# Swapping side chains on a nanobody against L-ribulose-5-phosphate 4-epimerase

The target was a bacterial L-ribulose-5-phosphate 4-epimerase.

Target sequence: MLCWEKSSTFCVQSIDIDPIPCYGTTHADYFYGEIPCVRCLTKEEINSAYEENTGHLIVSEFKRMKKDVMAVPAVLCKNHGPFSWGKDAKEAIHNAVVLEEVAKMAYRTELIHPQVAPAPQELQDKHYFRKHGANAYYGQN

Starting nanobody, numbered sequentially along the chain: QLQLVESGGGLVQAGGSMRLSCAASRNSGIKYAGWHRQAPGKQRELVAKIHIDVPIYADSVKGRFTISRDNTKNTVYLQMNSLKVEDTAVYYCAAIKRGTRELYWGQGTQVTVSS

This is the structural model for those sequences.
């Protein structure tokens, strides 16, 4: 739902979309690396145990990509929309808000500069681990 | 590797219309596509681009040209209306394949607008 706004048309209804690269420090503060995009569910997966099959797809794709589900607690599911999660409902909702904003920024960045490179890894690491490293934040909230 | 094949160019009278097509290789999704043109003795210039579903046009063609894509055919189109002699150029398709940042170019198709 959050990615379906016309002004931020990152979530497409029919064609493959790319993962969202980390283009800046707002993204890096919350997600370590790119936000993946996974395939459409098959007709069988849609017509039976739909929610369960969506969860299975997300888990299997993160395993295949060797991504840490807690380092990138967000995913785009083609033709379904964005999903986010967290330790509790408050964190999951916050991650969903951040995902929408980061997707809008990434879309606009790519529209302006189609060949834009992701932020340097050193900058990504600095921002992510500053916010998520135990030594840097002392248990925020 | 993404391959791009342009078609649809040729000779047309001023005020006329023409549609260019750019077909991308099967099994290759495109994230970004654009049309560029190069007149003799001039630098190649952007004509129109489309990122996912949002088009952007050069001022010189705005209101006359329309870029679109057919996702099921993996094809990008440039509809050119109200053609002017100054639109005469070789038109090149450019695209970025999904999953990469590499820009690919077609071979070009000649558009000649006669007065």
């Amino acid at each position: 739902m959050l990615c379906w706004e016309k002004s931020s048309t990152f979530c497409v209804q029919s064609i493959d979309i790319d993962p969202i690269p980390c283009y800046g420090t707002t993204h890096a503060d919350y997600f370590y690396g790119e936000i993946p995009c996974v395939r459409c569910l098959t007709k069988e997966e849609i017509n039976s145990a739909y929610e369960e099959n969506t969860g299975h797809l997300i888990v299997s794709e993160f395993k295949r990509m060797k991504k840490d589900v807690m380092a990138v607690p967000a995913v785009l599911c083609k033709n379904h929309g964005p999903f986010s999660w967290g330790k509790d409902a408050k964190e999951a909702i916050h991650n969903a808000v951040v995902l929408e904003e980061v997707a809008k920024m990434a879309y606009r960045t790519e529209l302006i500069h189609p060949q834009v490179a992701p932020a340097p890894q050193e900058l990504q690491d600095k921002h992510y681990f500053r916010k998520h490293g135990a030594n840097a934040y002392y248990g925020q909230n | 590797q993404l391959q791009l094949v342009e078609s649809g160019g040729g000779l047309v009278q001023a005020g006329g219309s023409m549609r260019l097509s750019c077909a991308a290789s099967r099994n290759s999704g495109i994230k970004y596509a654009g049309w560029h043109r190069q007149a003799p003795g001039k630098q190649r210039e952007l004509v129109a681009k489309i990122h996912i579903d949002v088009p952007i046009y050069a001022d010189s063609v705005k209101g006359r040209f329309t870029i679109s894509r057919d996702n099921t055919k993996n094809t990008v189109y440039l509809q050119m209306n109200s053609l002017k002699v100054e639109d005469t150029a070789v038109y090149y398709c450019a695209a970025i394949k999904r999953g990469t940042r590499e820009l690919y170019w077609g071979q070009g198709t000649q558009v000649t607008v006669s007065s």

All structures and binding changes described here were predicted by computation, and none was measured.

## Trial 1: I52L+R101D

In the starting binder, I52 in CDR2 rested against the target's Y107. R101 in CDR3 made backbone hydrogen bonds with the target's Q115 and lay against A117.

With I52L+R101D, the binder was predicted to hold the target less tightly, so the starting design remained the current lead. The variant had no reliable pose. Replacing a long, positive arginine with a short, negative aspartate may have disturbed the Q115 region, but either swap could have been responsible.

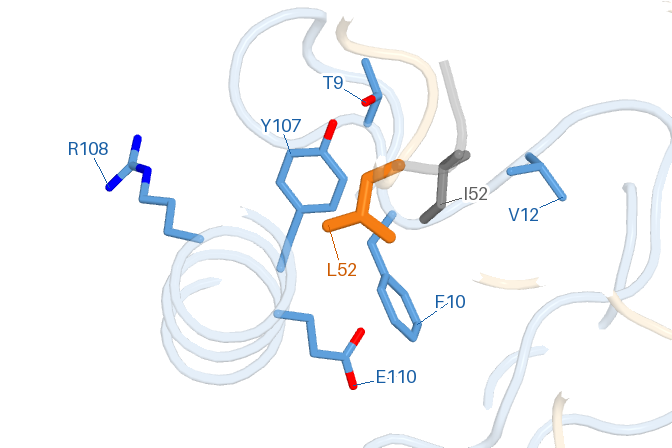
I52L laid onto the earlier pose near target V12, Y107 and E110, with the old side chain gray, the new one orange and target residues blue. The close-ups each come from a single predicted structure, whose polar contacts are dashed; the text counts only contacts that most of the models share.

## Trial 2: E102F

The binder's E102, in CDR3, only grazed the target's Q115.

For variant E102F, computed affinity roughly matched that of the current lead, which was retained. The phenylalanine's contacts were uncertain, though tolerance of such a different side chain suggested that this position contributed little.

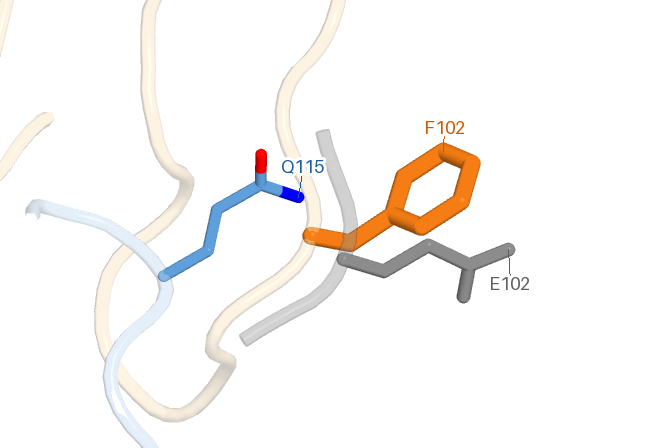
E102F beside target Q115.

## Trial 3: H51I

H51 in the binder's CDR2 sat against Y107, E110 and L111 on a target helix. It hydrogen-bonded to E110 and, through its backbone, to Y107.

As long as H51I was included, the binder was expected to underperform the current lead, and the swap was dropped. No dependable structure emerged. Isoleucine's side chain cannot hydrogen-bond, so losing the link to E110, along with the flat ring's fit, was a plausible cause.

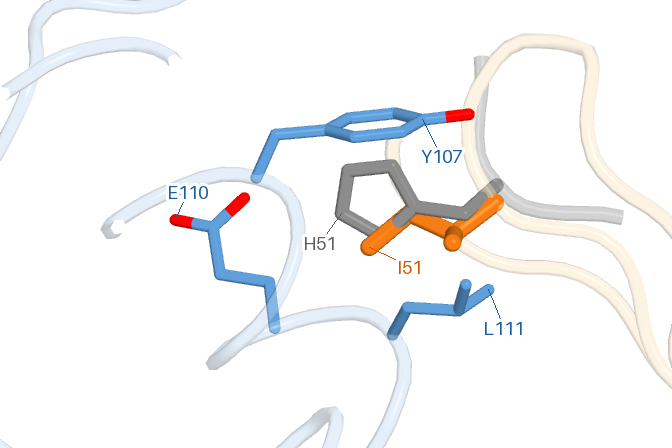
H51I among target Y107, E110 and L111.

## Trial 4: H51R+I96R+G99R

Arginine replaced three binder residues: H51 at the target helix, I96 against the target's P114, and G99, whose backbone hydrogen-bonded to the target's D18.

With H51R+I96R+G99R, the modelled binder appeared to bind less tightly, and the current lead stood. The new contacts could not be established. Removing H51 had already been costly alone and might explain this result, leaving the other arginines' effects unknown.

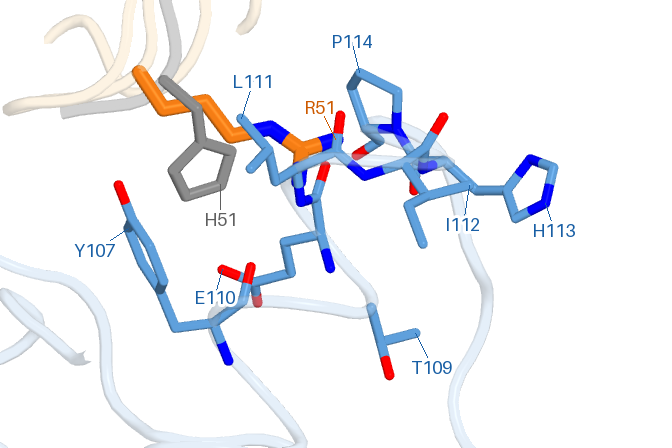
H51R laid onto the earlier pose near target Y107, E110, L111 and P114.

## Trial 5: I96L+G99N

Both swaps fell in the binder's CDR3, where I96 met the target's P114 and the G99 backbone bonded to its D18.

For variant I96L+G99N, predicted affinity fell below that of the current lead, and neither swap was kept. The pose was uncertain. Leucine branches farther from the backbone than isoleucine and may have fitted the proline less well, but its effect could not be separated from the asparagine's.

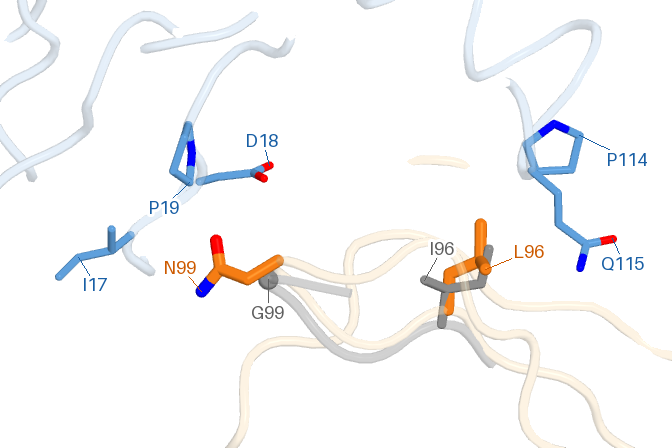
I96L+G99N with target D18, P19, P114 and Q115.

## Trial 6: Y32W+I52Y+V54L

The binder's Y32, in CDR1, leaned on the target's P114. In CDR2, I52 touched the target's Y107, while V54 touched both Y107 and L111.

As long as Y32W+I52Y+V54L was included, the binder was predicted to outbind the starting design by a wide margin, and it became the current lead.

W32 kept the P114 contact, reached the target's L111 and hydrogen-bonded to that residue's backbone. Y52 spanned the target's Y107 and I17 and hydrogen-bonded to the D18 backbone, while L54 kept valine's partners. Elsewhere, the binder's R98 gained a salt bridge with the target's D16. Larger aromatics with polar groups probably helped by filling space while satisfying exposed backbone, although no single swap could be credited.

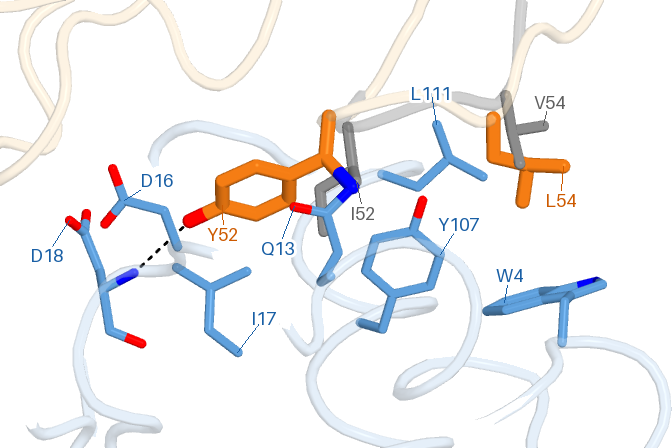
I52Y+V54L with target I17, D18, Y107 and L111.

## Trial 7: Y52H+G99H

The binder's Y52 lay against the target's I17 and Y107, and both it and G99 hydrogen-bonded to the target's D18.

With Y52H+G99H, predicted binding was far weaker, and the current lead was unchanged. The variant could not be placed with confidence. Histidine may have been too short to replace tyrosine's bond to the D18 backbone, though G99H could also have contributed.

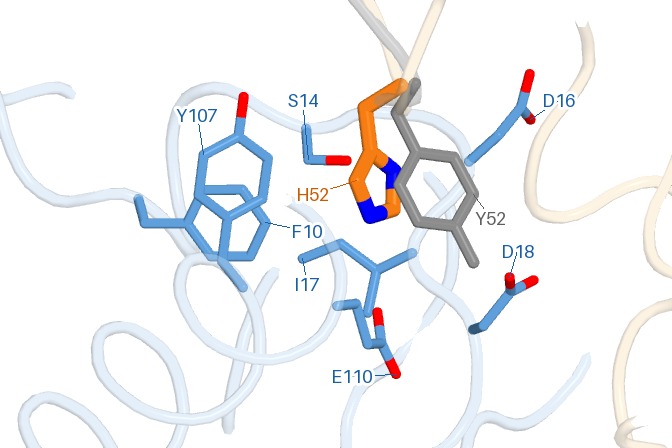
Y52H near target I17, D18 and Y107.

## Trial 8: I56L

I56, in the binder's CDR2, rested on the target's L111.

For variant I56L, computed affinity rose above that of the current lead, and the swap was carried forward. L56 still touched L111, and the contact changes lay elsewhere. The binder's K49 gained a hydrogen bond to the target's I112 backbone, and its Y52 and framework N71 reached the target's I15. Binder residues R98 and L103 lost contact with the target's I17 and Q115, respectively. Leucine's different shape may have let the whole interface settle more favorably.

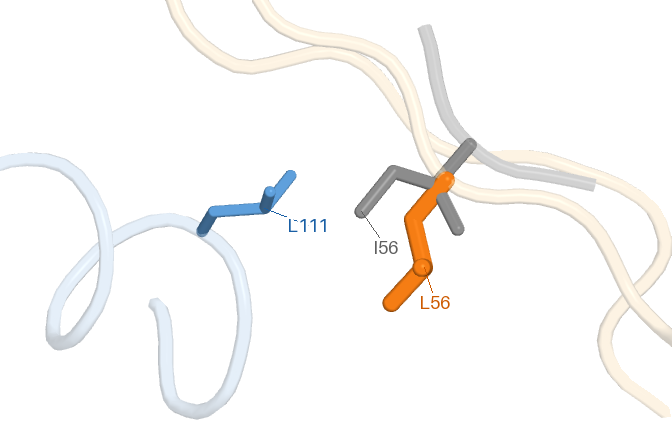
I56L beside target L111.

## Trial 9: Y52L+D53F+R101F

The binder's Y52 now engaged the target's I15, I17, D18 and Y107. Its neighbor D53 only brushed the target's C11, while R101 held the target's Q115 and A117.

As long as Y52L+D53F+R101F was included, the binder was expected to fall far short of the current lead, so all three were discarded. No trustworthy pose was available. Leucine lacks tyrosine's ring and hydroxyl, which offered one explanation, but either phenylalanine might have added to the loss.

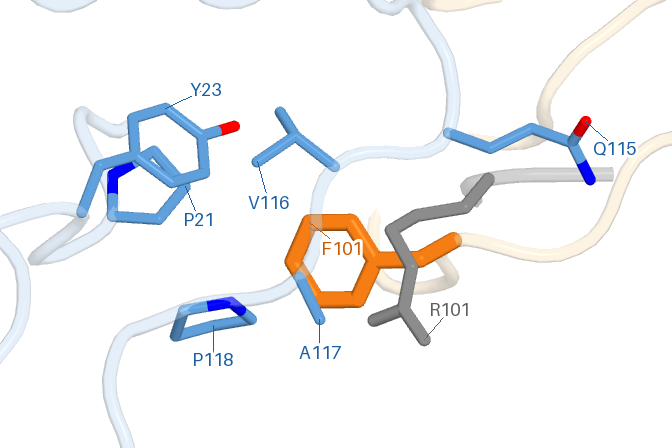
R101F near target Y23, Q115, V116 and A117.

## Trial 10: G99R+T100G

In the binder's CDR3, G99 bonded through its backbone to the target's D18, which T100 scarcely reached.

With G99R+T100G, the modelled binder appeared to bind about as tightly, and the current lead stayed. R99 preserved the backbone bond and added contact with the target's P19. Among other shifts, the binder's R98 regained the target's I17, while Y52 and N71 lost its I15. Gains and losses may have cancelled. Glycine was evidently not essential at 99, at least with another glycine next door.

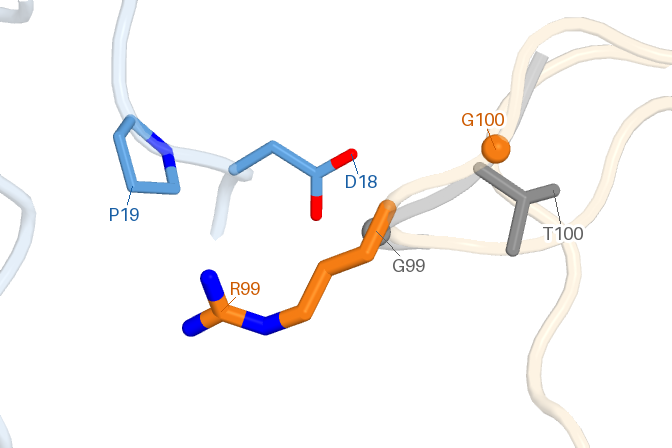
G99R+T100G with target D18 and P19.

## Trial 11: Y52S+R101W

The binder's Y52 bridged the target's I15–D18 loop and Y107, and R101 lay along the target's Q115 and A117.

For variant Y52S+R101W, predicted affinity dropped far below that of the current lead, and the pair was rejected. Its contacts were unresolved. Serine was probably too small to span tyrosine's space. However, every swap at 101 had come with one at 52, so the arginine's own importance stayed uncertain.

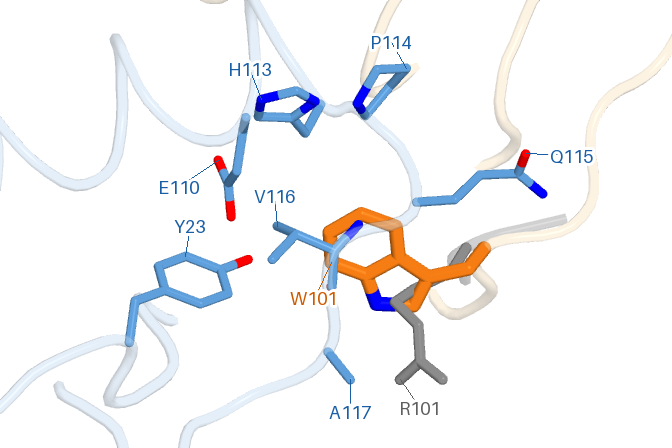
R101W laid onto the earlier pose near target P114, Q115 and A117.

## Trial 12: P55T+R98I

The binder's P55, in CDR2, made only glancing contact with the target's L111. R98, in CDR3, formed salt bridges with the target's D16 and D18 and hydrogen-bonded to the D16 backbone.

As long as P55T+R98I was included, the binder was predicted to outbind the current lead, which it replaced. I98 simply rested against D16, and T55 remained marginal. The binder's L54 shifted its packing from the target's L111 to Y107.

These contacts did not readily explain the gain. Exposed salt bridges can be worth little once the cost of shedding water is paid, and removing proline may have relaxed CDR2, but neither swap was tested alone.

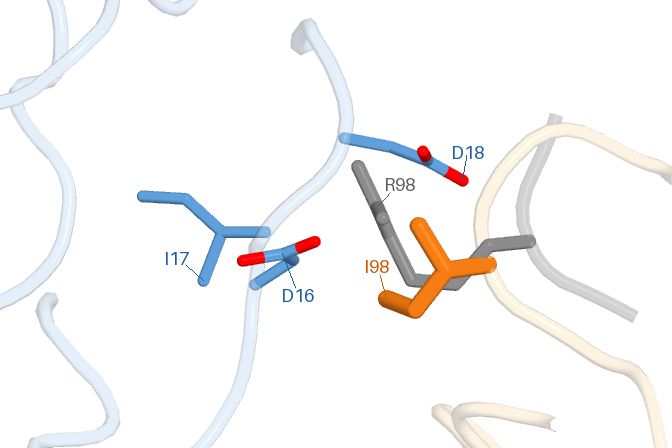
R98I with target D16, I17 and D18.

## Trial 13: K49Y+T55I

The binder's K49, in CDR2, hydrogen-bonded to the backbone of the target's L111 and I112 and also leaned on L111. T55 hardly met that leucine.

With K49Y+T55I, the binder was computed to bind far less tightly, so the current lead was kept. There was no reliable pose to inspect. Lysine's flexible, positive tip suits the carbonyls exposed at a helix end, and tyrosine probably could not reproduce that fit, although T55I may have shared the blame.

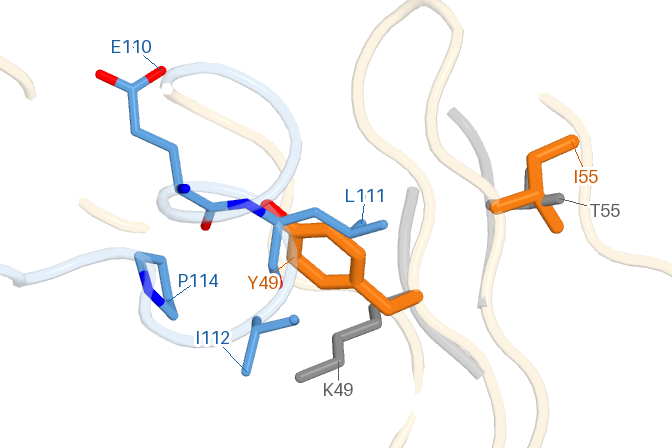
K49Y+T55I laid onto the earlier pose near target E110, L111, I112 and P114.

## Trial 14: G29R

G29, in the binder's CDR1, had no consistent contact with the target.

For variant G29R, predicted affinity was about level with the current lead, and the swap was not adopted. R29 lay against the target's D16 and formed a salt bridge with it. Meanwhile, the binder's Y52 lost the target's I15, and N71 lost a hydrogen bond to the target's S14, possibly offsetting the new charge pair.

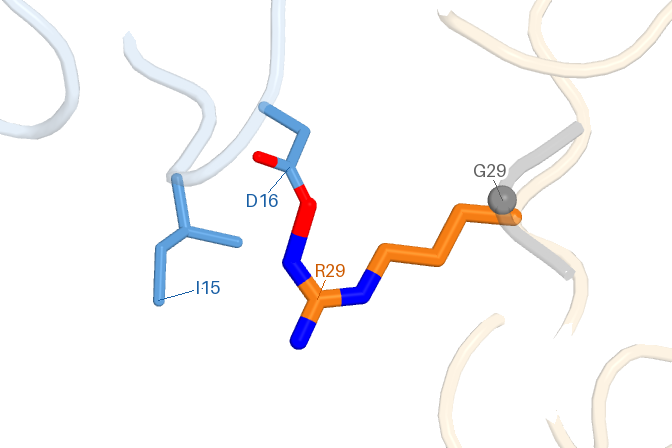
G29R beside target I15 and D16.

## Trial 15: L54G+T100R+L103N

The binder's L54 sat against Y107 and R108 on the target helix. In CDR3, T100 and L103 only skimmed the target's D18 and Q115, respectively.

As long as L54G+T100R+L103N was included, the binder was expected to trail far behind the current lead, and the swaps were dropped. The pose was uncertain. L54G seemed the likeliest cause, since glycine removes a packing side chain and loosens a loop, but it was not isolated.

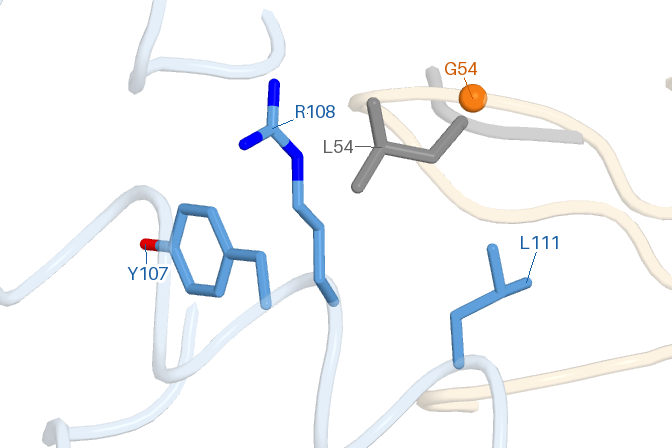
L54G laid onto the earlier pose near target Y107, R108 and L111.

## The best design

The best design came from trial 12 and carried Y32W+I52Y+V54L+P55T+I56L+R98I. Its interface was modelled with confidence, and it was predicted to bind far better than the start.

Final sequence: QLQLVESGGGLVQAGGSMRLSCAASRNSGIKWAGWHRQAPGKQRELVAKIHYDLTLYADSVKGRFTISRDNTKNTVYLQMNSLKVEDTAVYYCAAIKIGTRELYWGQGTQVTVSS

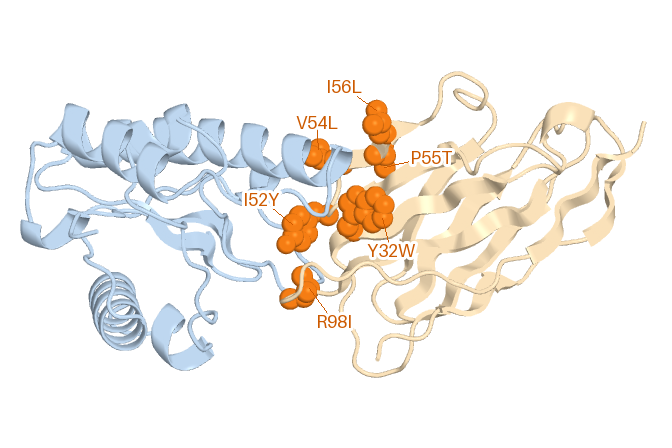
The final complex, with the target pale blue, the binder pale orange and side chains that differ from the start as orange spheres.

## What this target wants from a binder

The predictions favored a binder that covered the target's Y107–I112 helical stretch and reached the loops around I15–D18 and P114–Q115. At the helix, they favored histidine at binder position 51 to bond with E110, lysine at 49 for the exposed backbone, and leucines at 54 and 56 for hydrophobic packing. Large aromatics able to hydrogen-bond linked helix to loops: the binder's W32 joined the target's L111 and P114, and its Y52 joined Y107 and the I15–D18 loop.

In the favored CDR3, isoleucines at 96 and 98 rested on the target's P114 and D16, while positions 99 and 101 made backbone hydrogen bonds to D18 and Q115. The binder's K31 supplied a salt bridge to D18, and its N71 met the target's S14 and I15.

The predictions argued against trading H51 for an aliphatic residue. On the evidence of combined swaps only, they also disfavored shrinking Y52 or L54 and replacing K49, I96 or R101. Extra positive charge near the target's acidic loop brought no clear predicted gain, so close fit and hydrogen bonds to the target's backbone appeared more useful than additional salt bridges.